Engineer: Let's start with the chemical problem. The target is a WYL domain-containing protein from bacteria, and the binder is a nanobody. What does this site ask of it?

Analyst: Two things at once. The target offers greasy and aromatic side chains, Phe51, Trp53, Ile60 and Phe64, which favor being buried against nonpolar partners. Around them sit charged groups: Lys26, Arg61, Arg62 and Arg67 are positive, and Glu85 is negative. A binder has to cover the first set without leaving the second unpaired. Strand residues 58 to 62 also expose backbone that can take part in hydrogen bonds.

Engineer: Here are the two chains, each numbered sequentially from its first residue.
Target sequence: MNYQILDTIKQAARSRQVLRIIYIEKDGTSEGWRYVEPYSFSKDEGEQGLFAWDRAKNGIRRFFIDRISQAEISSETYTPRYQIEIL
Starting nanobody: QVQLVESGGGLVQAGGSLRLSCAASGSISGVLGMGWYRQAPGKQRELVATIVLGRSLVYADSVKGRFTISRDNAKNTVYLQMNSLKPEDTAVYYCRHQRQTDDEYNDYWGQGTQVTVSS

This is the structural model for those sequences.
């Protein structure tokens, strides 16, 4: 678990800021920078995920946090579509 | 694979009520969202109501206060209670499940159920 990335996600959610991430798919590929609105964490015991709205996909996606290789807070804010449950 | 079967549509007078049901069969793991869309003749399919991440309810403005989405996880079924129906609610109503297992995202749609509201 990369705690710096986790803290960046939490900060973005608390401030309603759009987060950009590099996510590494199971096959080792990446779509580059993805702009996401974070909402909640999954509650799985062995593998923690982030549920976030992916702006390019126009929908909610789950990102396993251990597969997020980079996370940065962008200058854009978002109006929540759902309740933000990240504390 | 997930198969969705809608029921509960029909003809009803304006001001009346209907309850739609959508039963899911097959695997239901990884569900991100479940809900209802509708399409009137000559129009684009539009959101009616959805349950996101199992607890967040989202409604189209045109149905707020009249429609209620709910679920019964034991029966793998999502419901749409439609009250105070208007002729403009006439459409085919489609159940939608959004599911993600690992990195694979899938959309599932039912075949649709017709709702007709007469004046």

Analyst: One caution: nobody has tested any of this in the laboratory, and the structures and the outcomes alike are computed. In the starting model, the binder's Leu32 in CDR1 covers the target's Phe51 and Ile60. In CDR2, Val52 and Val58 lie against Tyr82, Leu53 meets Phe51, and Arg55 pairs with Glu85. In CDR3, Gln100 reaches Arg62, Asp102 and Asp103 face Lys26 and Arg67, and Tyr105 rests on Arg61.

Engineer: Trial 1 changes arginine 55 to asparagine, in CDR2. Affinity-enhancing, affinity-reducing or affinity-neutral?

Analyst: Affinity-reducing, by prediction, so the starting design remains the best so far. Arg55 forms a salt bridge with the target's Glu85 and lies against it. The model can't place the asparagine variant reliably, so its new contacts are unknown. A likely reason for the loss is that asparagine is uncharged and can't replace that salt bridge.

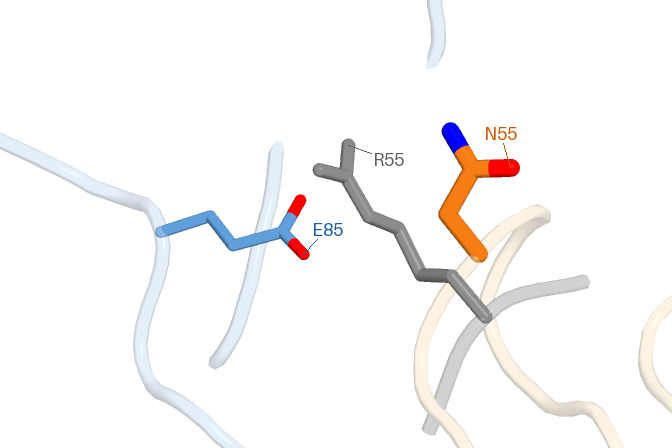
Arginine 55 to asparagine, with the old side chain in gray, the new one in orange and the target's Glu85 in blue. The close-ups each come from a single predicted structure, whose polar contacts are dashed; a bond that most other predictions lack is treated as absent in the text.

Engineer: Trial 2 changes glutamine 100 to methionine, in CDR3. I need a binder at least as good as the best design so far. Does this one clear the bar?

Analyst: No, it is predicted to fall short, and the starting design stays in place. The side chain of Gln100 hydrogen-bonds to the backbone of the target's Arg62 and also packs against that residue. The variant has no dependable modelled pose. Methionine is similar in length but a poor hydrogen-bonding partner, which may be why it does worse.

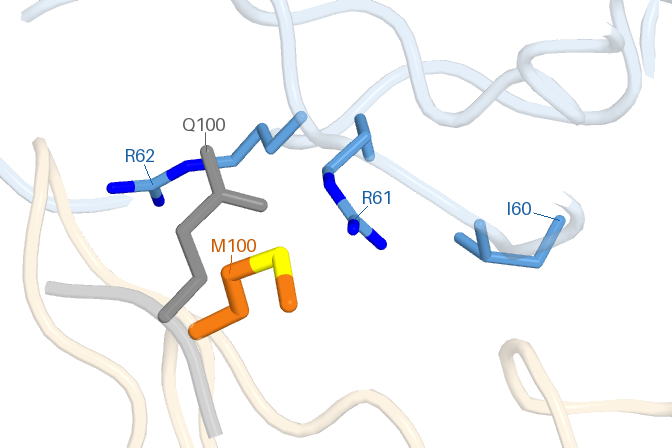
Glutamine 100 to methionine, shown with the target's Ile60, Arg61 and Arg62.

Engineer: Trial 3 makes two changes in CDR3: arginine 99 to threonine and threonine 101 to lysine. If both were made, would binding to the target suffer?

Analyst: No, binding is predicted to improve, and this pair carries forward. The contacts don't say why. Position 99 has no steady contact with the target before or after, and position 101 only grazes the target's Arg62 in both models. Since the changes come together, neither can be given the credit.

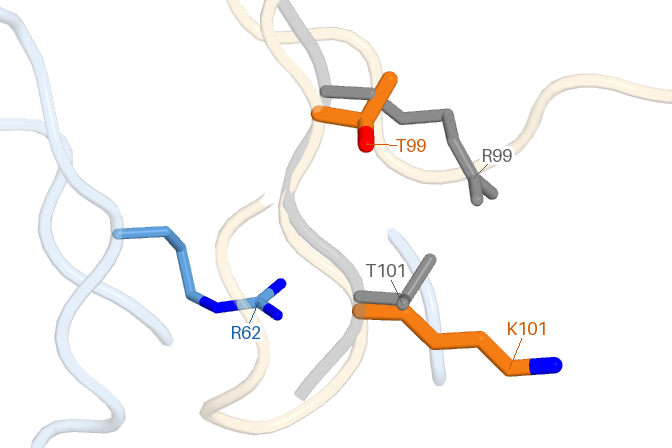
Arginine 99 to threonine and threonine 101 to lysine, shown with the target's Arg62.

Engineer: Trial 4 changes serine 56 to methionine, in CDR2. Would the variant bind better or worse than the best design so far?

Analyst: Much better, according to the predictions, and it becomes the best design so far. Ser56 packs only against the target's Tyr82. Met56 covers Tyr82 and extends to Gln83 and Glu85. The longer, nonpolar side chain probably helps by burying more surface. Elsewhere, the backbone of Asp102 gains a hydrogen bond to the target's Glu45, though the two acidic side chains also come close, which is unlikely to help.

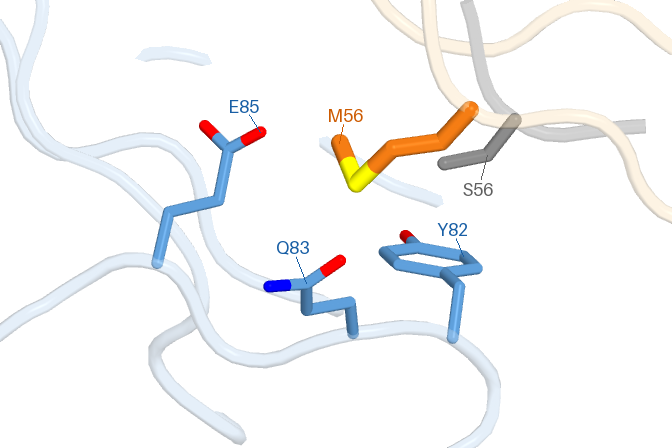
Serine 56 to methionine, shown with the target's Tyr82, Gln83 and Glu85.

Engineer: Trial 5 makes two changes in CDR2: threonine 50 to leucine, and methionine 56 back to serine. How would you categorise the pair: enhancing, reducing or neutral?

Analyst: Affinity-enhancing, as modelled, and the pair carries forward. Thr50 has no steady contact, whereas Leu50 packs on the target's Trp53. Ser56 returns to touching Tyr82 alone. The whole pose shifts as well: Leu47 joins Leu50 on Trp53, the side chain of Tyr37 hydrogen-bonds to the backbone of the target's Asn58, and Leu32 leaves Phe51 and Ile60 for Arg61. Burying a greasy leucine against tryptophan is a plausible source of the gain, but the two changes aren't separated.

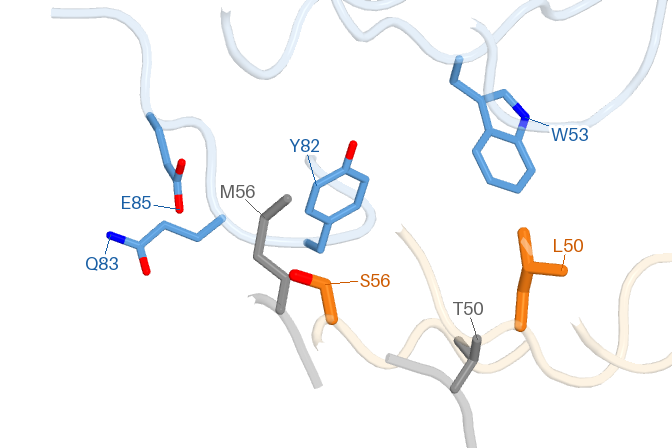
Threonine 50 to leucine and methionine 56 to serine, shown with the target's Trp53, Tyr82, Gln83 and Glu85.

Engineer: Trial 6 changes valine 58 to glutamate, in CDR2. Does the variant clear the bar set by the best design so far?

Analyst: No, it is predicted to fall far short, and the best design is unchanged. Val58 packs against the target's Arg81 and Tyr82, while Glu58 has only a marginal touch on Tyr82. The pose shifts too, losing the contacts of Tyr37 with Asn58 and of Leu47 with Trp53. The likely trouble is a charged side chain where a compact, nonpolar one had packed.

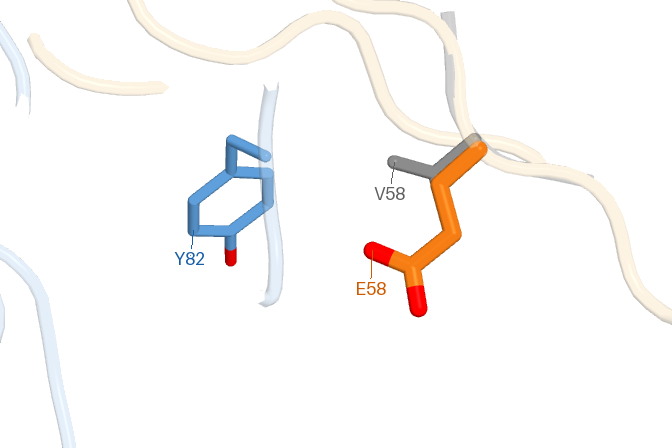
Valine 58 to glutamate, with the old binder laid onto the new pose and the target's Tyr82 drawn.

Engineer: Trial 7 makes two changes in CDR3: arginine 96 to lysine and glutamine 98 to tyrosine. Would binding suffer?

Analyst: Yes, it is predicted to suffer badly, so the best design stays. The side chain of Arg96 hydrogen-bonds to the target's backbone at Lys57 and Asn58; Lys96 has no steady contact. Gln98 packs on Gly59 and Ile60 and hydrogen-bonds to the backbone of Ile60. Tyr98 keeps the Gly59 contact but bonds to the backbone of Asn58 instead. Lysine keeps the positive charge, so charge alone probably isn't enough at 96, though the tyrosine may share the blame.

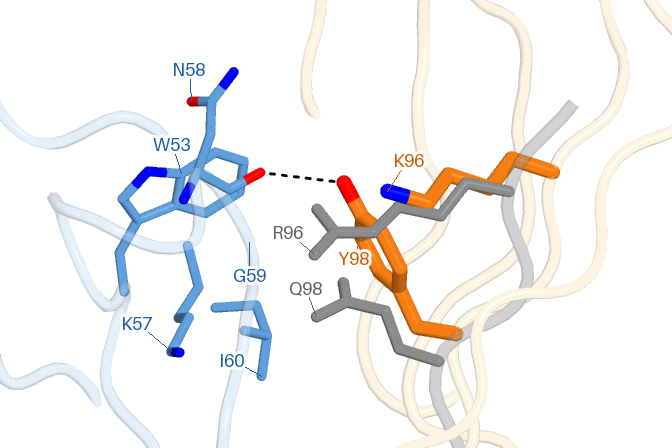
Arginine 96 to lysine and glutamine 98 to tyrosine, shown with the target's Trp53, Lys57, Asn58, Gly59 and Ile60.

Engineer: Trial 8 changes leucine 50 to phenylalanine in CDR2 and arginine 96 to histidine in CDR3. Better or worse than the best design so far?

Analyst: Much worse, on the model's reckoning, and nothing carries forward. Leu50 packs on the target's Trp53, and Arg96 holds the backbone of Lys57 and Asn58. Neither replacement can be placed with confidence, so the model doesn't show which contacts survive. Phenylalanine is bulkier than leucine and histidine is shorter than arginine; either difference could matter, and the trial can't tell them apart.

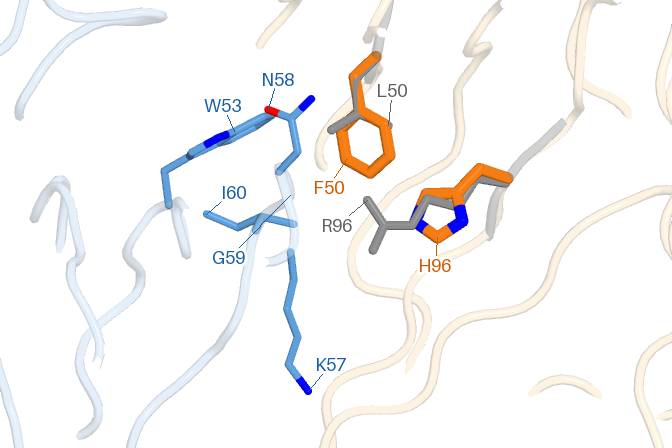
Leucine 50 to phenylalanine and arginine 96 to histidine, with the variant laid onto the earlier design's pose, near the target's Trp53, Lys57, Asn58, Gly59 and Ile60.

Engineer: Trial 9 changes tyrosine 105 to phenylalanine, in CDR3. Enhancing, reducing or neutral?

Analyst: Affinity-neutral, by prediction; the best design is kept as it was. Tyr105 packs on the target's Arg61, and Phe105 does the same. The two side chains differ only by a hydroxyl group, so the aromatic ring appears to be the part that counts here.

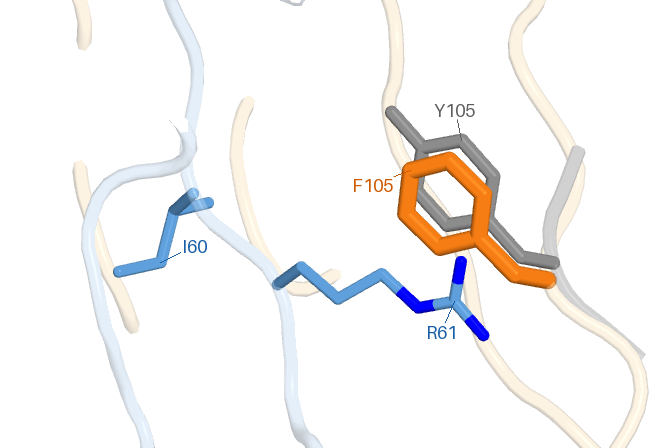
Tyrosine 105 to phenylalanine, shown with the target's Ile60 and Arg61.

Engineer: Trial 10 changes glycine 33 to leucine, in CDR1. Does it at least match the best design so far?

Analyst: No, it is expected to fall far short, and the best design remains. Gly33 makes only slight contact with the target's Ile60, and Leu33 has no steady contact at all. The larger effect is on the pose, which shifts: Tyr37 loses its hydrogen bond to Asn58, Leu47 leaves Trp53, and Leu32 moves from Arg61 back to Phe51 and Ile60. Glycine has no side chain, so leucine's added bulk probably disturbs the fit.

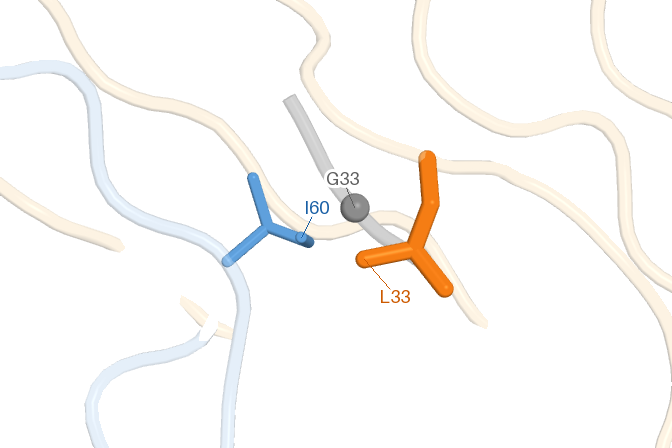
Glycine 33 to leucine, shown with the target's Ile60.

Engineer: Trial 11 changes serine 56 to glycine, in CDR2. If it were made, would binding suffer?

Analyst: No, binding is predicted to hold steady, and the best design stays as it was. Ser56 packs on the target's Tyr82; Gly56 scarcely reaches it. Other contacts rearrange: Leu53 leaves Phe51 and Gln100 no longer packs on Arg62, while Leu32 gains Phe51 and Arg62 and Leu50 gains Ile60. The small contact made by serine seems dispensable in this pose.

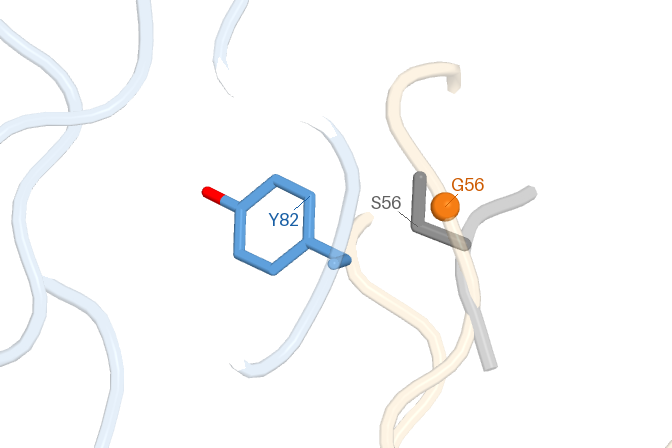
Serine 56 to glycine, shown with the target's Tyr82.

Engineer: Trial 12 changes glycine 33 to methionine in CDR1 and tyrosine 105 to arginine in CDR3. Better or worse?

Analyst: Far worse, as predicted, so neither change is kept. Gly33 sits lightly by the target's Ile60, and Tyr105 packs on Arg61. The variant has no reliable pose, so its contacts can't be read. Arginine would put a positive charge where the ring had met the target's own arginine, a probable source of repulsion, but the methionine's bulk may also contribute.

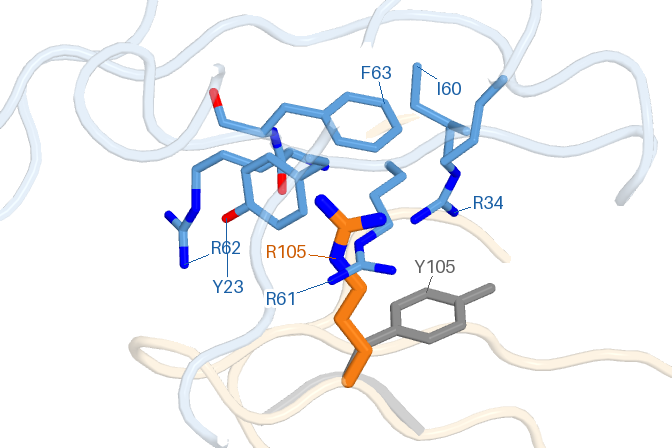
Tyrosine 105 to arginine, with the variant laid onto the earlier design's pose, near the target's Tyr23, Arg34, Ile60, Arg61, Arg62 and Phe63.

Engineer: Trial 13 changes valine 52 to isoleucine in CDR2 and arginine 96 to aspartate in CDR3. How do you categorise the pair?

Analyst: Strongly affinity-reducing, by prediction, and the best design holds. Val52 packs on the target's Ile60 and Tyr82; Ile52 keeps both and adds Trp53. Arg96, by contrast, gives up its hydrogen bonds to the backbone of Lys57 and Asn58, and Asp96 finds no steady contact. The lost reach of the longer side chain is the likelier cause, though the isoleucine isn't cleared by this trial.

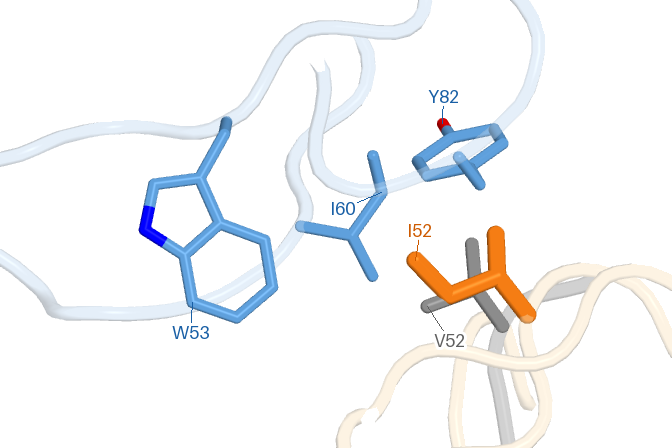
Valine 52 to isoleucine, shown with the target's Trp53, Ile60 and Tyr82.

Engineer: Trial 14 makes two changes in CDR3: aspartate 102 to serine and aspartate 103 to glutamate. Does the variant clear the bar?

Analyst: Yes, it is predicted to match the best design so far, which is kept. In that design Asp102 has no steady contact, while the backbone of Ser102 hydrogen-bonds to the target's Arg62. Asp103 packs on Lys26, Phe64 and Arg67 and forms a salt bridge with Arg67. Glu103 keeps the salt bridge and most of the packing, but comes near the target's Glu47. Keeping the negative charge at 103 probably explains why little changes.

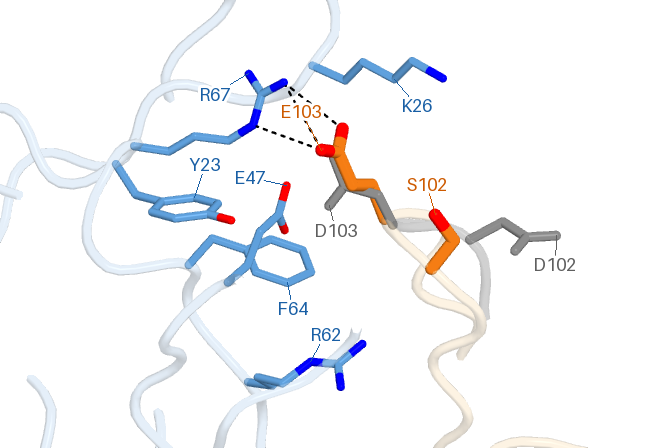
Aspartate 102 to serine and aspartate 103 to glutamate, shown with the target's Tyr23, Lys26, Glu47, Arg62, Phe64 and Arg67.

Engineer: Trial 15 changes leucine 32 to phenylalanine in CDR1 and valine 58 to isoleucine in CDR2. Would binding suffer?

Analyst: Yes, severely, if the predictions hold, and the best design is unchanged. Yet both new side chains touch more of the target. Phe32 adds Phe51 and Ile60 to Arg61, and Ile58 adds Trp53 to Arg81 and Tyr82. Meanwhile, Gln100 loses its hydrogen bond to the backbone of Arg62, and Gln98 no longer packs on Gly59. Perhaps the extra bulk costs more than it gains, but the contacts don't settle it.

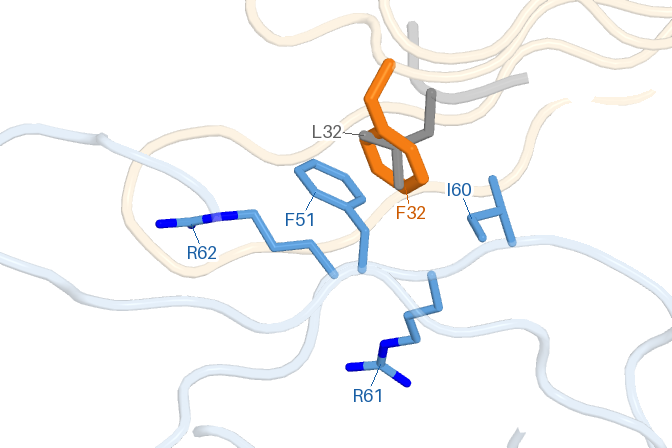
Leucine 32 to phenylalanine, shown with the target's Phe51, Ile60, Arg61 and Arg62.

Engineer: Trial 16 makes two changes in CDR3: glutamine 98 to arginine and aspartate 103 to arginine. Better or worse than the best design so far?

Analyst: Far worse, in the model's estimate, and the best design stays. Arg98 loses every steady contact that Gln98 had with Gly59 and Ile60. Arg103 gives up the salt bridge to the target's Arg67 and turns to Glu25 and Glu31, with a hydrogen bond to Thr29. The pose shifts, and both Leu47 and Leu50 come off Trp53. Reversing the charge at 103 probably drives it away from the basic patch, but the two changes can't be separated.

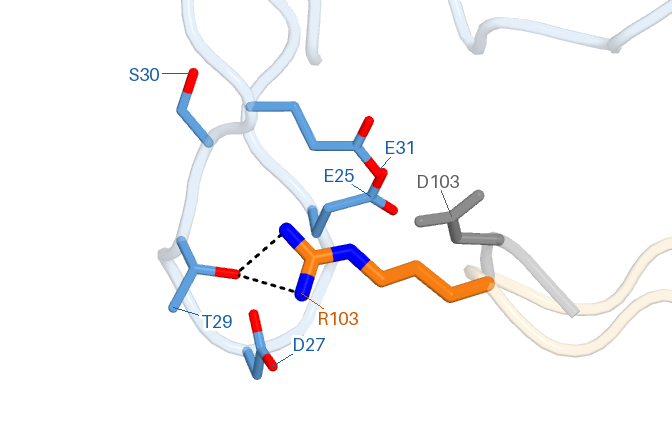
Aspartate 103 to arginine, with the old binder laid onto the new pose, near the target's Glu25, Asp27, Thr29, Ser30 and Glu31.

Engineer: Trial 17 changes glycine 33 to serine in CDR1 and arginine 55 to serine in CDR2. Enhancing, reducing or neutral?

Analyst: Affinity-reducing by a wide margin, as computed; the best design is retained. Ser33 touches the target's Ile60 as lightly as Gly33 did. Arg55 loses its salt bridge with Glu85, and Ser55 has no steady contact. The missing charge pair is a reasonable suspect, in line with trial 1, but the serine at 33 could also play a part.

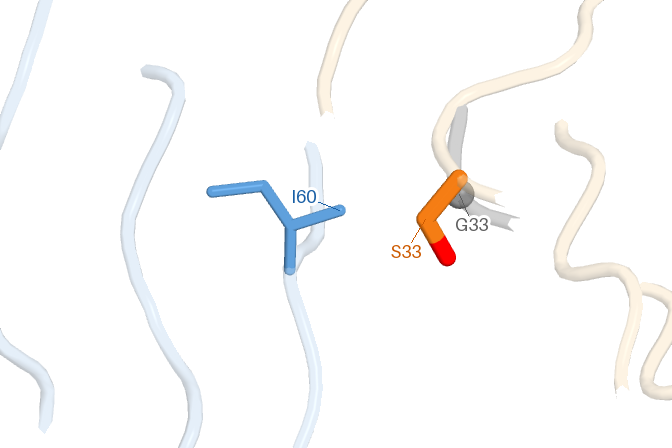
Glycine 33 to serine, shown with the target's Ile60.

Engineer: Trial 18 changes leucine 32 to valine in CDR1 and serine 56 to tyrosine in CDR2. Does this one clear the bar?

Analyst: Yes, it is predicted to match the best design so far, without replacing it. Leu32 packs on the target's Arg61; Val32 covers Phe51 and Ile60 instead. Tyr56 still packs on Tyr82 and adds a hydrogen bond to Glu85. Against that, Gln100 loses its hydrogen bond to the backbone of Arg62. These gains and losses may roughly offset each other.

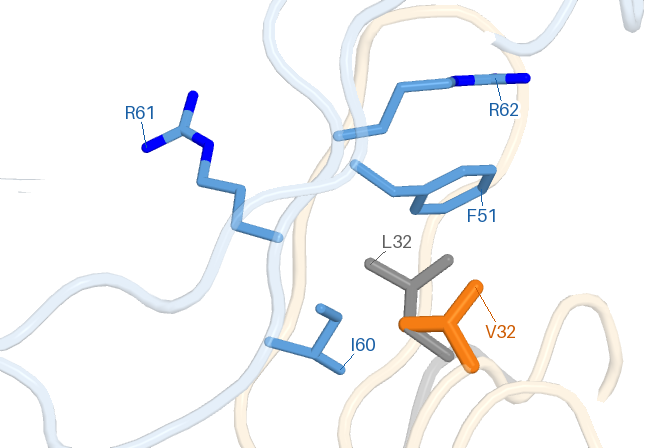
Leucine 32 to valine, shown with the target's Phe51, Ile60, Arg61 and Arg62.

Engineer: Which design stands at the end, and how does it differ from the start?

Analyst: The one reached in trial 5. It differs from the start by three changes: threonine 50 to leucine, arginine 99 to threonine and threonine 101 to lysine. Position 56 is serine again. It is predicted to bind far better than the starting nanobody.
Final design: QVQLVESGGGLVQAGGSLRLSCAASGSISGVLGMGWYRQAPGKQRELVALIVLGRSLVYADSVKGRFTISRDNAKNTVYLQMNSLKPEDTAVYYCRHQTQKDDEYNDYWGQGTQVTVSS

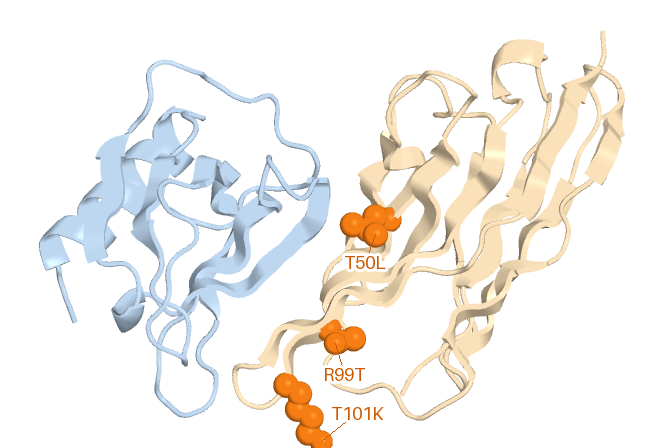
The whole final complex, with the target in pale blue, the binder in pale orange and the side chains that differ from the start as orange spheres.

Engineer: So what does this target want from a binder?

Analyst: The predictions favor a nonpolar center. Leu47 and Leu50 cover the target's Trp53, Val52 meets Ile60 and Tyr82, and Val58 lies on Arg81 and Tyr82. Keep these side chains compact: glutamate at 58 does badly by itself, while phenylalanine at 50 and isoleucine at 52 or 58 appear only in losing pairs, so their own effects remain uncertain. Position 32 accepts leucine or valine, with phenylalanine in doubt for the same reason.

Around that center, the predictions favor matched polar groups. Arginine at 55 suits Glu85. A negative side chain at 103, aspartate or glutamate, suits Arg67. Arginine at 96 reaches the backbone of Lys57 and Asn58, and lysine, histidine and aspartate all accompany large losses there, though always alongside another change. Glutamine at 98 looks worth keeping on similar evidence. Glutamine at 100 is favored over methionine, yet trial 18 holds steady without its hydrogen bond, so that bond may not be decisive. At 105, an aromatic ring suits Arg61, with or without the hydroxyl.

Engineer: And what should be left alone, or left open?

Analyst: Keep glycine at 33: leucine alone is predicted to do great harm, and methionine and serine appear only in losing pairs. Position 56 is more forgiving. Methionine helps greatly in the earlier pose, but once Leu50 is in place, serine and glycine perform alike, and tyrosine holds level when paired with valine 32. The gain from changing 99 and 101 together has no visible explanation, so it is best treated as an observation, not a rule. Above all, avoid putting charge into the nonpolar center, adding bulk at glycine 33, or placing positive charge against the target's arginines.